The target was the bifunctional autolysin from Eggerthellaceae.

Target sequence: MRDRSQRLHWIETLIGKDRQEARRNNALVIPTDDGDMAIAFSSIVEVVAASRVQPLALLPEQFCGVLFRGNELAPIVDTRAPDTGPGHVVLVEGEGCLLGLQFYGTPYVVDLDETEHALLAIERRPSFPSGTLPLLDIDAVAKALLALD

Starting minibinder sequence: MSKKIQEKVVEKFKKELGLSEEDAKNLLKIMEALLKAEKSNDPKGVMKFFRLMRKFVENAKEKKGLSDGEVSQLVFKIFAIFAKAVEEEEAN

Predicted starting complex, target first:
């Protein structure tokens, strides 16, 4: 028996341990409306409860709110329609851009060296071969935003 | 946004947030960028806004010696002031 809080604490511990060892190539897999999506541990800042997300006026529809982290203000994108159960946010960072992905359901951890995967930019959703795990490329998304400036 | 309303917002930013004229005008430009991104449904513009706002807030926190709680209050006040100005503009 494990509740969601204990599982998330274990995942956060693994993220810290992975950064120490430097040899592991782990990713957090979150469920989304478009299927499971992997996020490399190196891009993850924190996983928090969706209850910390605050609605904010003037945001476009795809953003469900914001989250404060110290002096940082992160926009939050919901990866599926809201569910009646508790949600979580994985905060990611690349190229000075902080972004939260709100998800519902149970995440898990994979070793990317042992898992068939393909990179996915957040604004593109190409079809992948069956059994291939999409890996969100946070650095590519951030670089694209900077280049379009 | 009309020049009259823009001037009201700058004065409220100065008075209610303790900002210099320069910082208040810069903040207004940042907030107008969010409004433009929202009206055009432009998620890249929203991400640019958050990057600019982060830099603004970091500078303000350093200048004023703000705690994390005071930073979140500052941001909510910024949005409250600007959202009211947007409502005033739309009522005209």
């Amino acid at each position: 028996m494990r509740d969601r809080s204990q599982r998330l604490h274990w995942i956060e511990t693994l993220i810290g341990k992975d950064r120490q060892e430097a040899r592991r190539n782990n990713a957090l897999v979150i469920p989304t409306d478009d299927g499971d999506m992997a996020i490399a541990f190196s891009s993850i800042v924190e996983v928090v409860a969706a209850s910390r997300v605050q609605p904010l006026a003037l945001l476009p529809e795809q953003f469900c709110g914001v989250l404060f982290r110290g002096n940082e203000l992160a926009p939050i994108v919901d990866t599926r329609a809201p569910d009646t159960g508790p949600g979580h946010v994985v905060l990611v960072e690349g190229e000075g851009c902080l972004l939260g992905l709100q998800f519902y359901g149970t995440p898990y951890v994979v070793d990317l060296d042992e898992t068939e995967h393909a990179l996915l930019a957040i604004e593109r959703r190409p079809s992948f071969p069956s059994g291939t795990l999409p890996l969100l490329d946070i650095d590519a998304v951030a670089k694209a935003l900077l280049a379009l400036d | 946004m009309s020049k009259k309303i823009q001037e009201k917002v700058v004065e409220k930013f100065k008075k209610e947030l303790g900002l210099s004229e320069e910082d208040a005008k810069n903040l207004l430009k940042i907030m107008e960028a969010l409004l433009k991104a929202e009206k055009s449904n432009d998620p890249k513009g929203v991400m640019k806004f958050f990057r600019l706002m982060r830099k603004f807030v970091e500078n303000a926190k350093e200048k004023k010696g703000l705690s994390d709680g005071e930073v979140s209050q500052l941001v909510f006040k910024i949005f409250a002031i600007f959202a009211k100005a947007v409502e005033e503009e739309e009522a005209n």

All structures and binding outcomes here were computed predictions, and none was measured.

The first design swapped M to W at position 53, in helix 3 of the binder, where methionine grazed target L73. The predicted affinity fell below that of the starting sequence, which remained the reference. The model could not place the variant reliably, but tryptophan may have been too bulky for this spot.

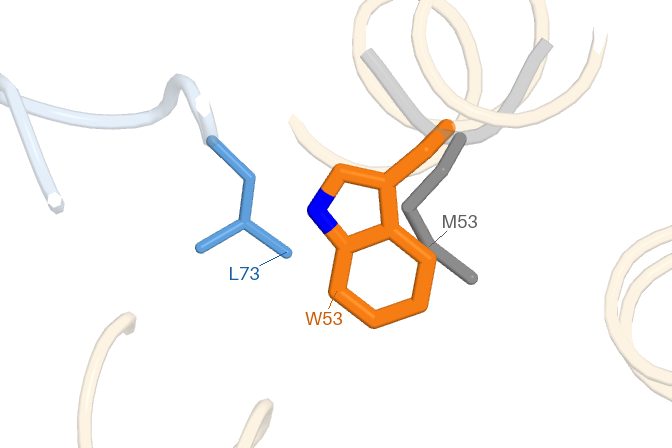
M to W at position 53 beside target L73, with the old side chain gray, the new one orange and target residues blue. Throughout, dashed lines are the polar contacts of just the one model drawn; the discussion ignores those that don't recur across predictions.

The next swap was F to H at position 50, also in helix 3, where phenylalanine sat among target L59, V66, L73 and P75. Computed affinity turned out far lower. No dependable binding geometry emerged, though a polar ring was probably a poor match for this hydrophobic patch.

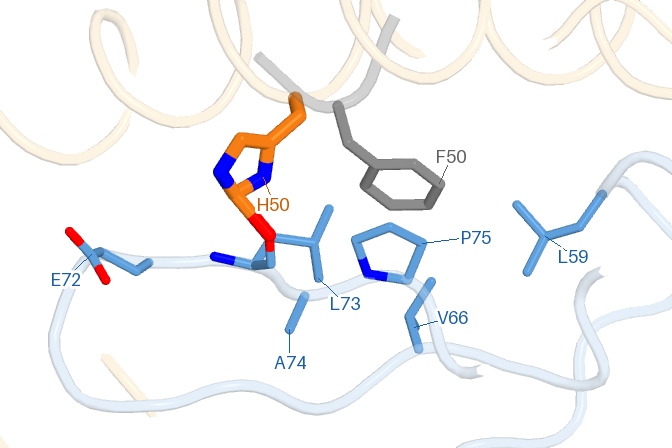
F to H at position 50, with target L59, V66, L73 and P75.

In helix 2, L to F at position 34 replaced a leucine resting on target L58. By the model's account, this was a loss for binding. The variant's placement was uncertain, so crowding by the larger, stiffer ring was only a possible cause.

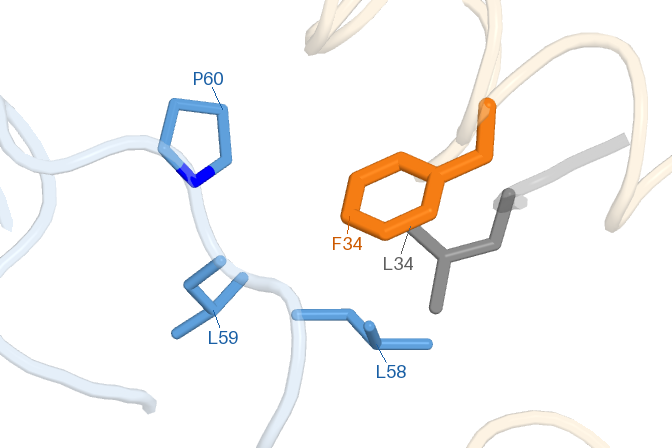
L to F at position 34, near target L58, L59 and P60.

Back in helix 3, R to H at position 51 replaced an arginine lying against target L146. The binder's predicted hold was stronger, and this design became the reference. Histidine only brushed target D149, while binder A83 gained contact with target L58, and binder P43, K44 and M47 lost some packing on target F63 and L145. These shifts did not clearly explain the gain.

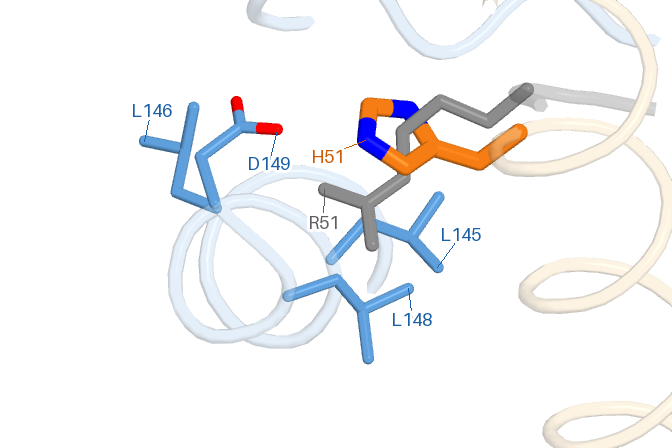
R to H at position 51, with target L145, L146, L148 and D149.

One turn along, R to Q at position 54 replaced an arginine hydrogen-bonded to the backbone of target G96. After the swap, the binder showed a predicted gain in affinity, and the reference now carried both H51 and Q54. Glutamine hydrogen-bonded to the backbone of target N71 and L73 and lay against E72. Its shorter amide, both donor and acceptor, probably suited this stretch of backbone. Elsewhere, binder E38 and P43 gained packing, while A83 lost its contact.

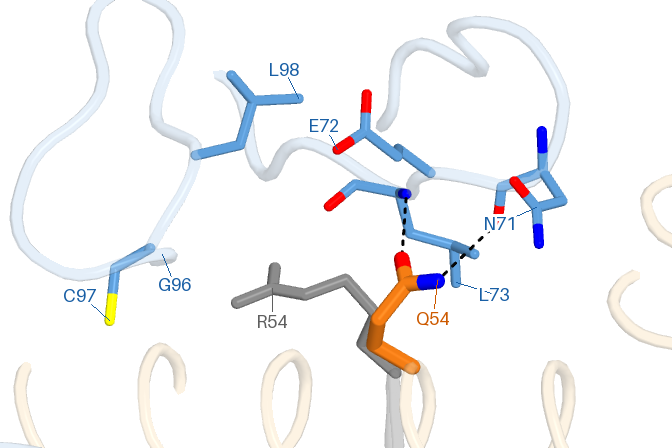
R to Q at position 54, with target N71, E72, L73 and G96.

F to V at position 50 exchanged the ring contacting target L59, V66, L73 and P75 for a small branched side chain. Modelled affinity came out far lower. There was no trustworthy structure to inspect, but hydrophobicity alone seemed insufficient: valine probably could not fill the space, and it also suits helices poorly.

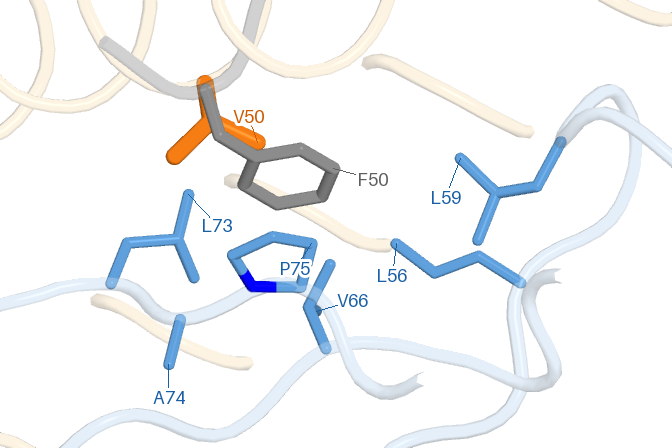
F to V at position 50, among target L56, L59, V66, L73 and P75.

F to K at position 50 offered the same target patch a long, charged side chain. The prediction was a large loss for binding. Again the model settled on no reliable arrangement, and burying a charge among nonpolar residues was a plausible cost.

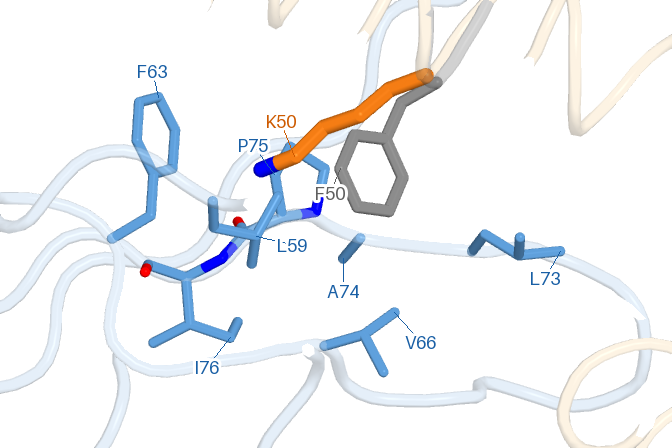
F to K at position 50, with the variant laid onto the earlier design's pose near target L59, V66, L73 and P75.

A to P at position 37 changed a helix 2 alanine that lightly touched target P60. In this variant, the computed hold was weaker. Proline made no consistent contact, and neighboring binder E38 came away from target L58, L59 and P60. Lacking a backbone amide hydrogen, proline probably distorted the helix.

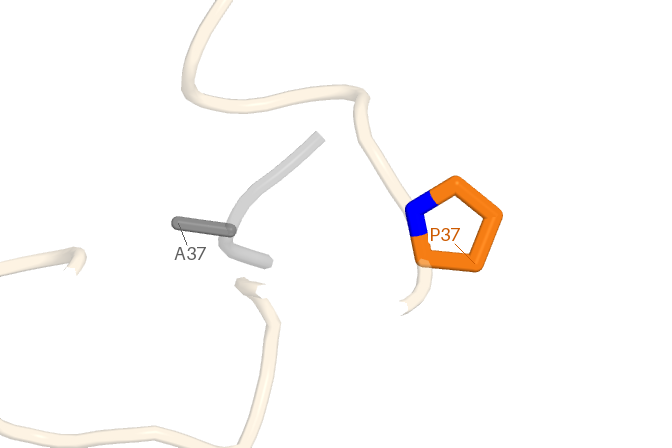
A to P at position 37, with the old binder laid onto the new pose and no target residue near enough to draw.

Near the start of helix 3, P to K at position 43 replaced a proline nestled against target F63 and E123. The binder then showed a large predicted loss relative to the reference. Lysine lay against target Q62 instead, while binder E38 lost target L59 and binder V75 lost target L73. The long, charged side chain may have nudged the binder out of position.

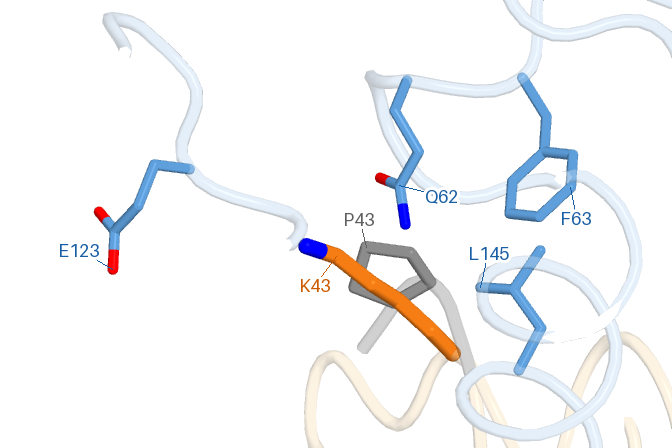
P to K at position 43, with target Q62, F63 and E123.

Q to L at position 54 replaced the amide bonded to the backbone of target N71 and L73 with a hydrocarbon of similar size. Predicted affinity turned out far lower. Leucine only skimmed target N71, E72 and L73, and binder E38, P43 and V75 each lost some packing. Unlike arginine and glutamine, its side chain could form no hydrogen bonds, the likely reason for the drop.

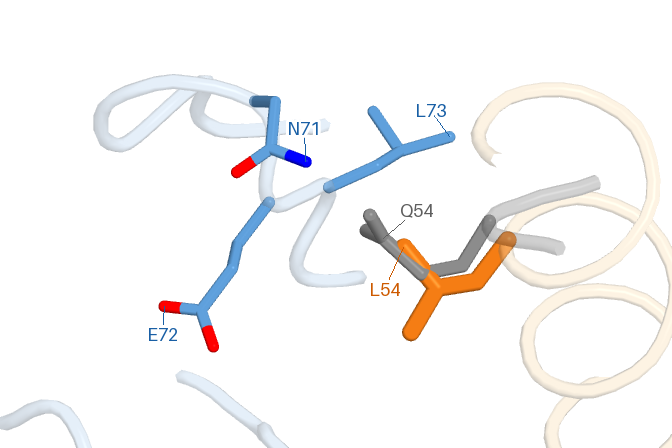
Q to L at position 54, beside target N71, E72 and L73.

E to K at position 38 reversed the charge of a helix 2 residue lying along target L58, L59 and P60. As modelled, this was essentially a non-event for binding, and the reference stood. Lysine kept those contacts, suggesting that the carbon chain mattered more than its charge. A new hydrogen bond from binder N41 to target Q62 and a salt bridge from binder K55 to target D149 brought no evident net benefit.

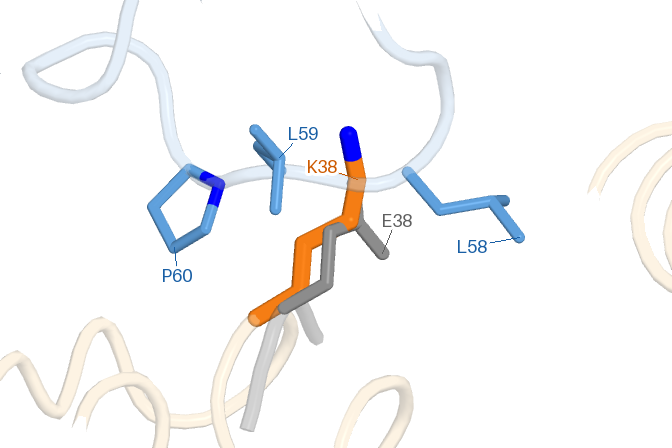
E to K at position 38, against target L58, L59 and P60.

K to R at position 48 kept the positive charge on a helix 3 residue touching target L148. The predicted hold was about the same, so lysine stayed. Arginine also rested on target L148, presumably doing the same job.

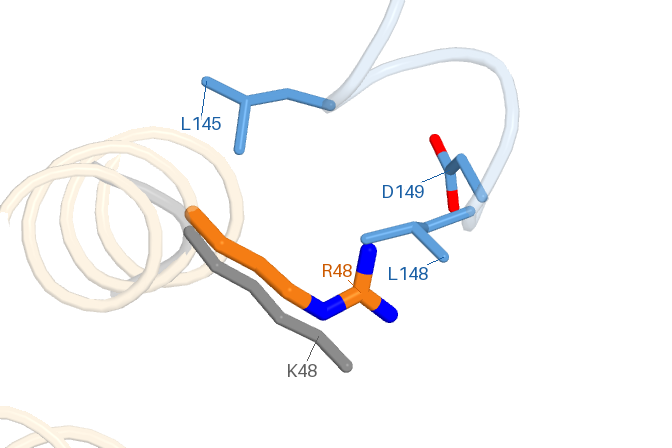
K to R at position 48, with target L145, L148 and D149.

K to I at position 48 removed the charge from that contact with target L148. The binder showed rough parity with the reference in computed affinity, and the swap was not kept. Isoleucine reached both target L145 and L148, while binder P43 lost target E123. Position 48 appeared tolerant of quite different chemistry.

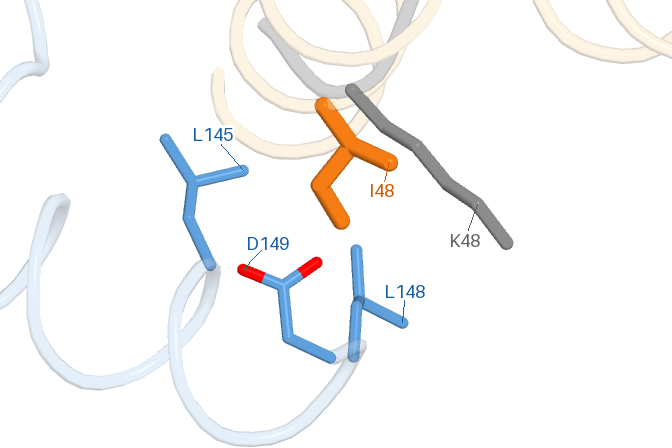
K to I at position 48, with target L145, L148 and D149.

K to M at position 44 replaced a helix 3 lysine that lay against target E123 and formed a salt bridge with it. Predicted affinity came out far higher, and M44 joined H51 and Q54 in the reference. Methionine settled against V141, A144 and L145 on a target helix. Binder M47 also reached target I122, binder K48 reached target L145, and binder H51 hydrogen-bonded to that leucine's backbone. Covering this hydrophobic surface was probably worth more than the salt bridge, which had to compete with water.

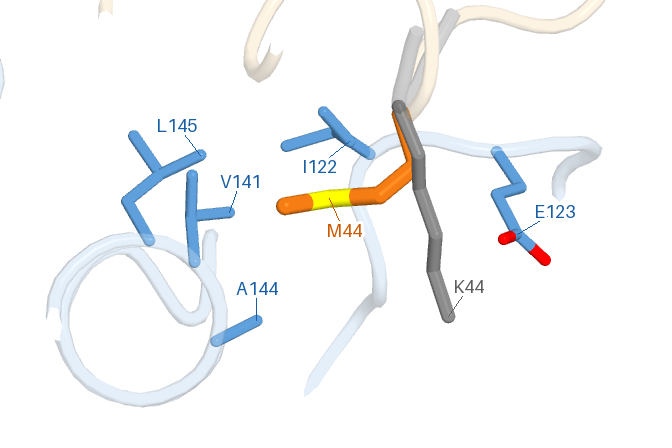
K to M at position 44, with target E123, V141, A144 and L145.

In helix 4, F to H at position 79 changed a ring resting on target L56. In the prediction, this made little difference to binding, and phenylalanine was retained. Histidine kept the contact and added a hydrogen bond to the backbone of target A57, while binder A83 gained target L58 and binder E38 lost target L59. The new bond may have offset the ring's reduced hydrophobicity.

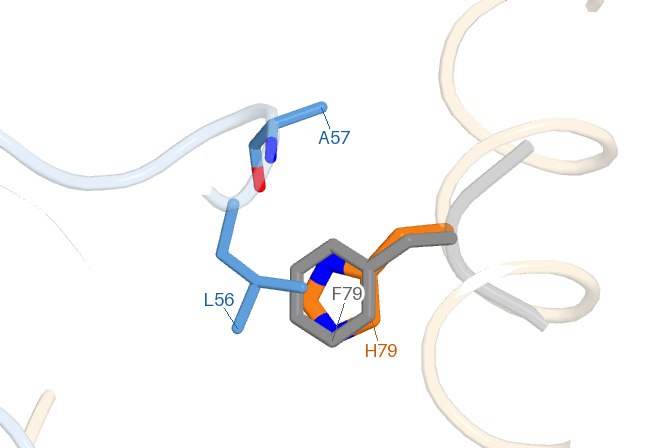
F to H at position 79, beside target L56 and A57.

P to S at position 43 replaced the proline, which by then touched target F63, I122 and E123. The modelled hold was essentially unchanged, and proline stayed. Serine kept only F63 of those contacts but hydrogen-bonded to target Q62. Taken with the lysine result, this suggested that the position needed a compact side chain more than proline specifically.

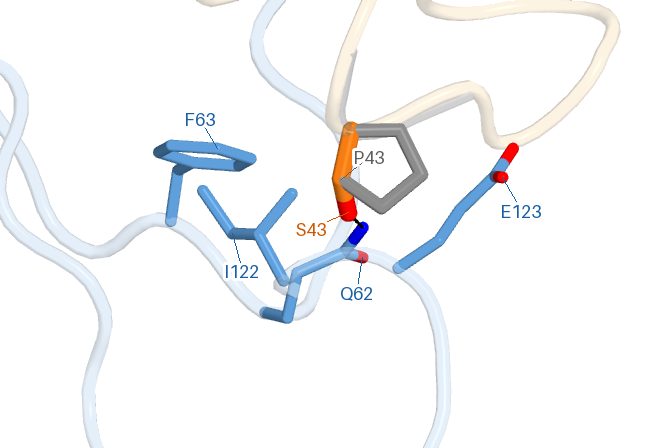
P to S at position 43, with target Q62, F63, I122 and E123.

The best design overall combined R to H at position 51, R to Q at position 54 and K to M at position 44. It was predicted to bind far better than the starting minibinder, with a confidently modelled interface.

Final sequence: MSKKIQEKVVEKFKKELGLSEEDAKNLLKIMEALLKAEKSNDPMGVMKFFHLMQKFVENAKEKKGLSDGEVSQLVFKIFAIFAKAVEEEEAN

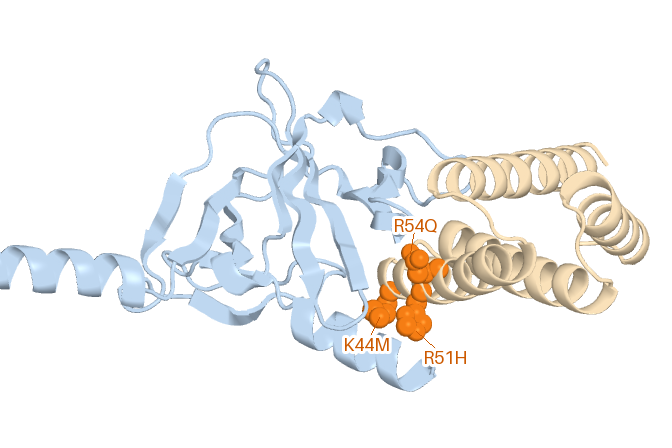
The whole final complex, with the target pale blue, the binder pale orange and side chains that differ from the start as orange spheres.

The predictions favored an interface centered on binder helix 3. They called for a large nonpolar ring at position 50, covering target L56, L59, V66, L73 and P75, and a flexible hydrophobic residue such as methionine at 44, joining binder M47 against target V141 and L145. Polar groups were favored where they found partners: glutamine at 54 bonded to the backbone of target N71 and L73, and histidine at 51 ultimately bonded to target D149 and the backbone of L145. Position 43 suited a compact residue beside target F63.

On the flanks, binder L34 and E38 lay along the target loop from L58 to P60, while helix 4 presented V75, F76, F79, F82 and V86 to a surface including target L56, L58, F68 and L73. Of those helix 4 positions, only 79 was varied, and it accepted histidine. Position 38 accepted either charge, and 48 accepted arginine or isoleucine. The predictions disfavored smaller or polar residues at 50, leucine at 54, lysine at 43, bulky aromatics at 34 and 53, and proline within helix 2 at 37.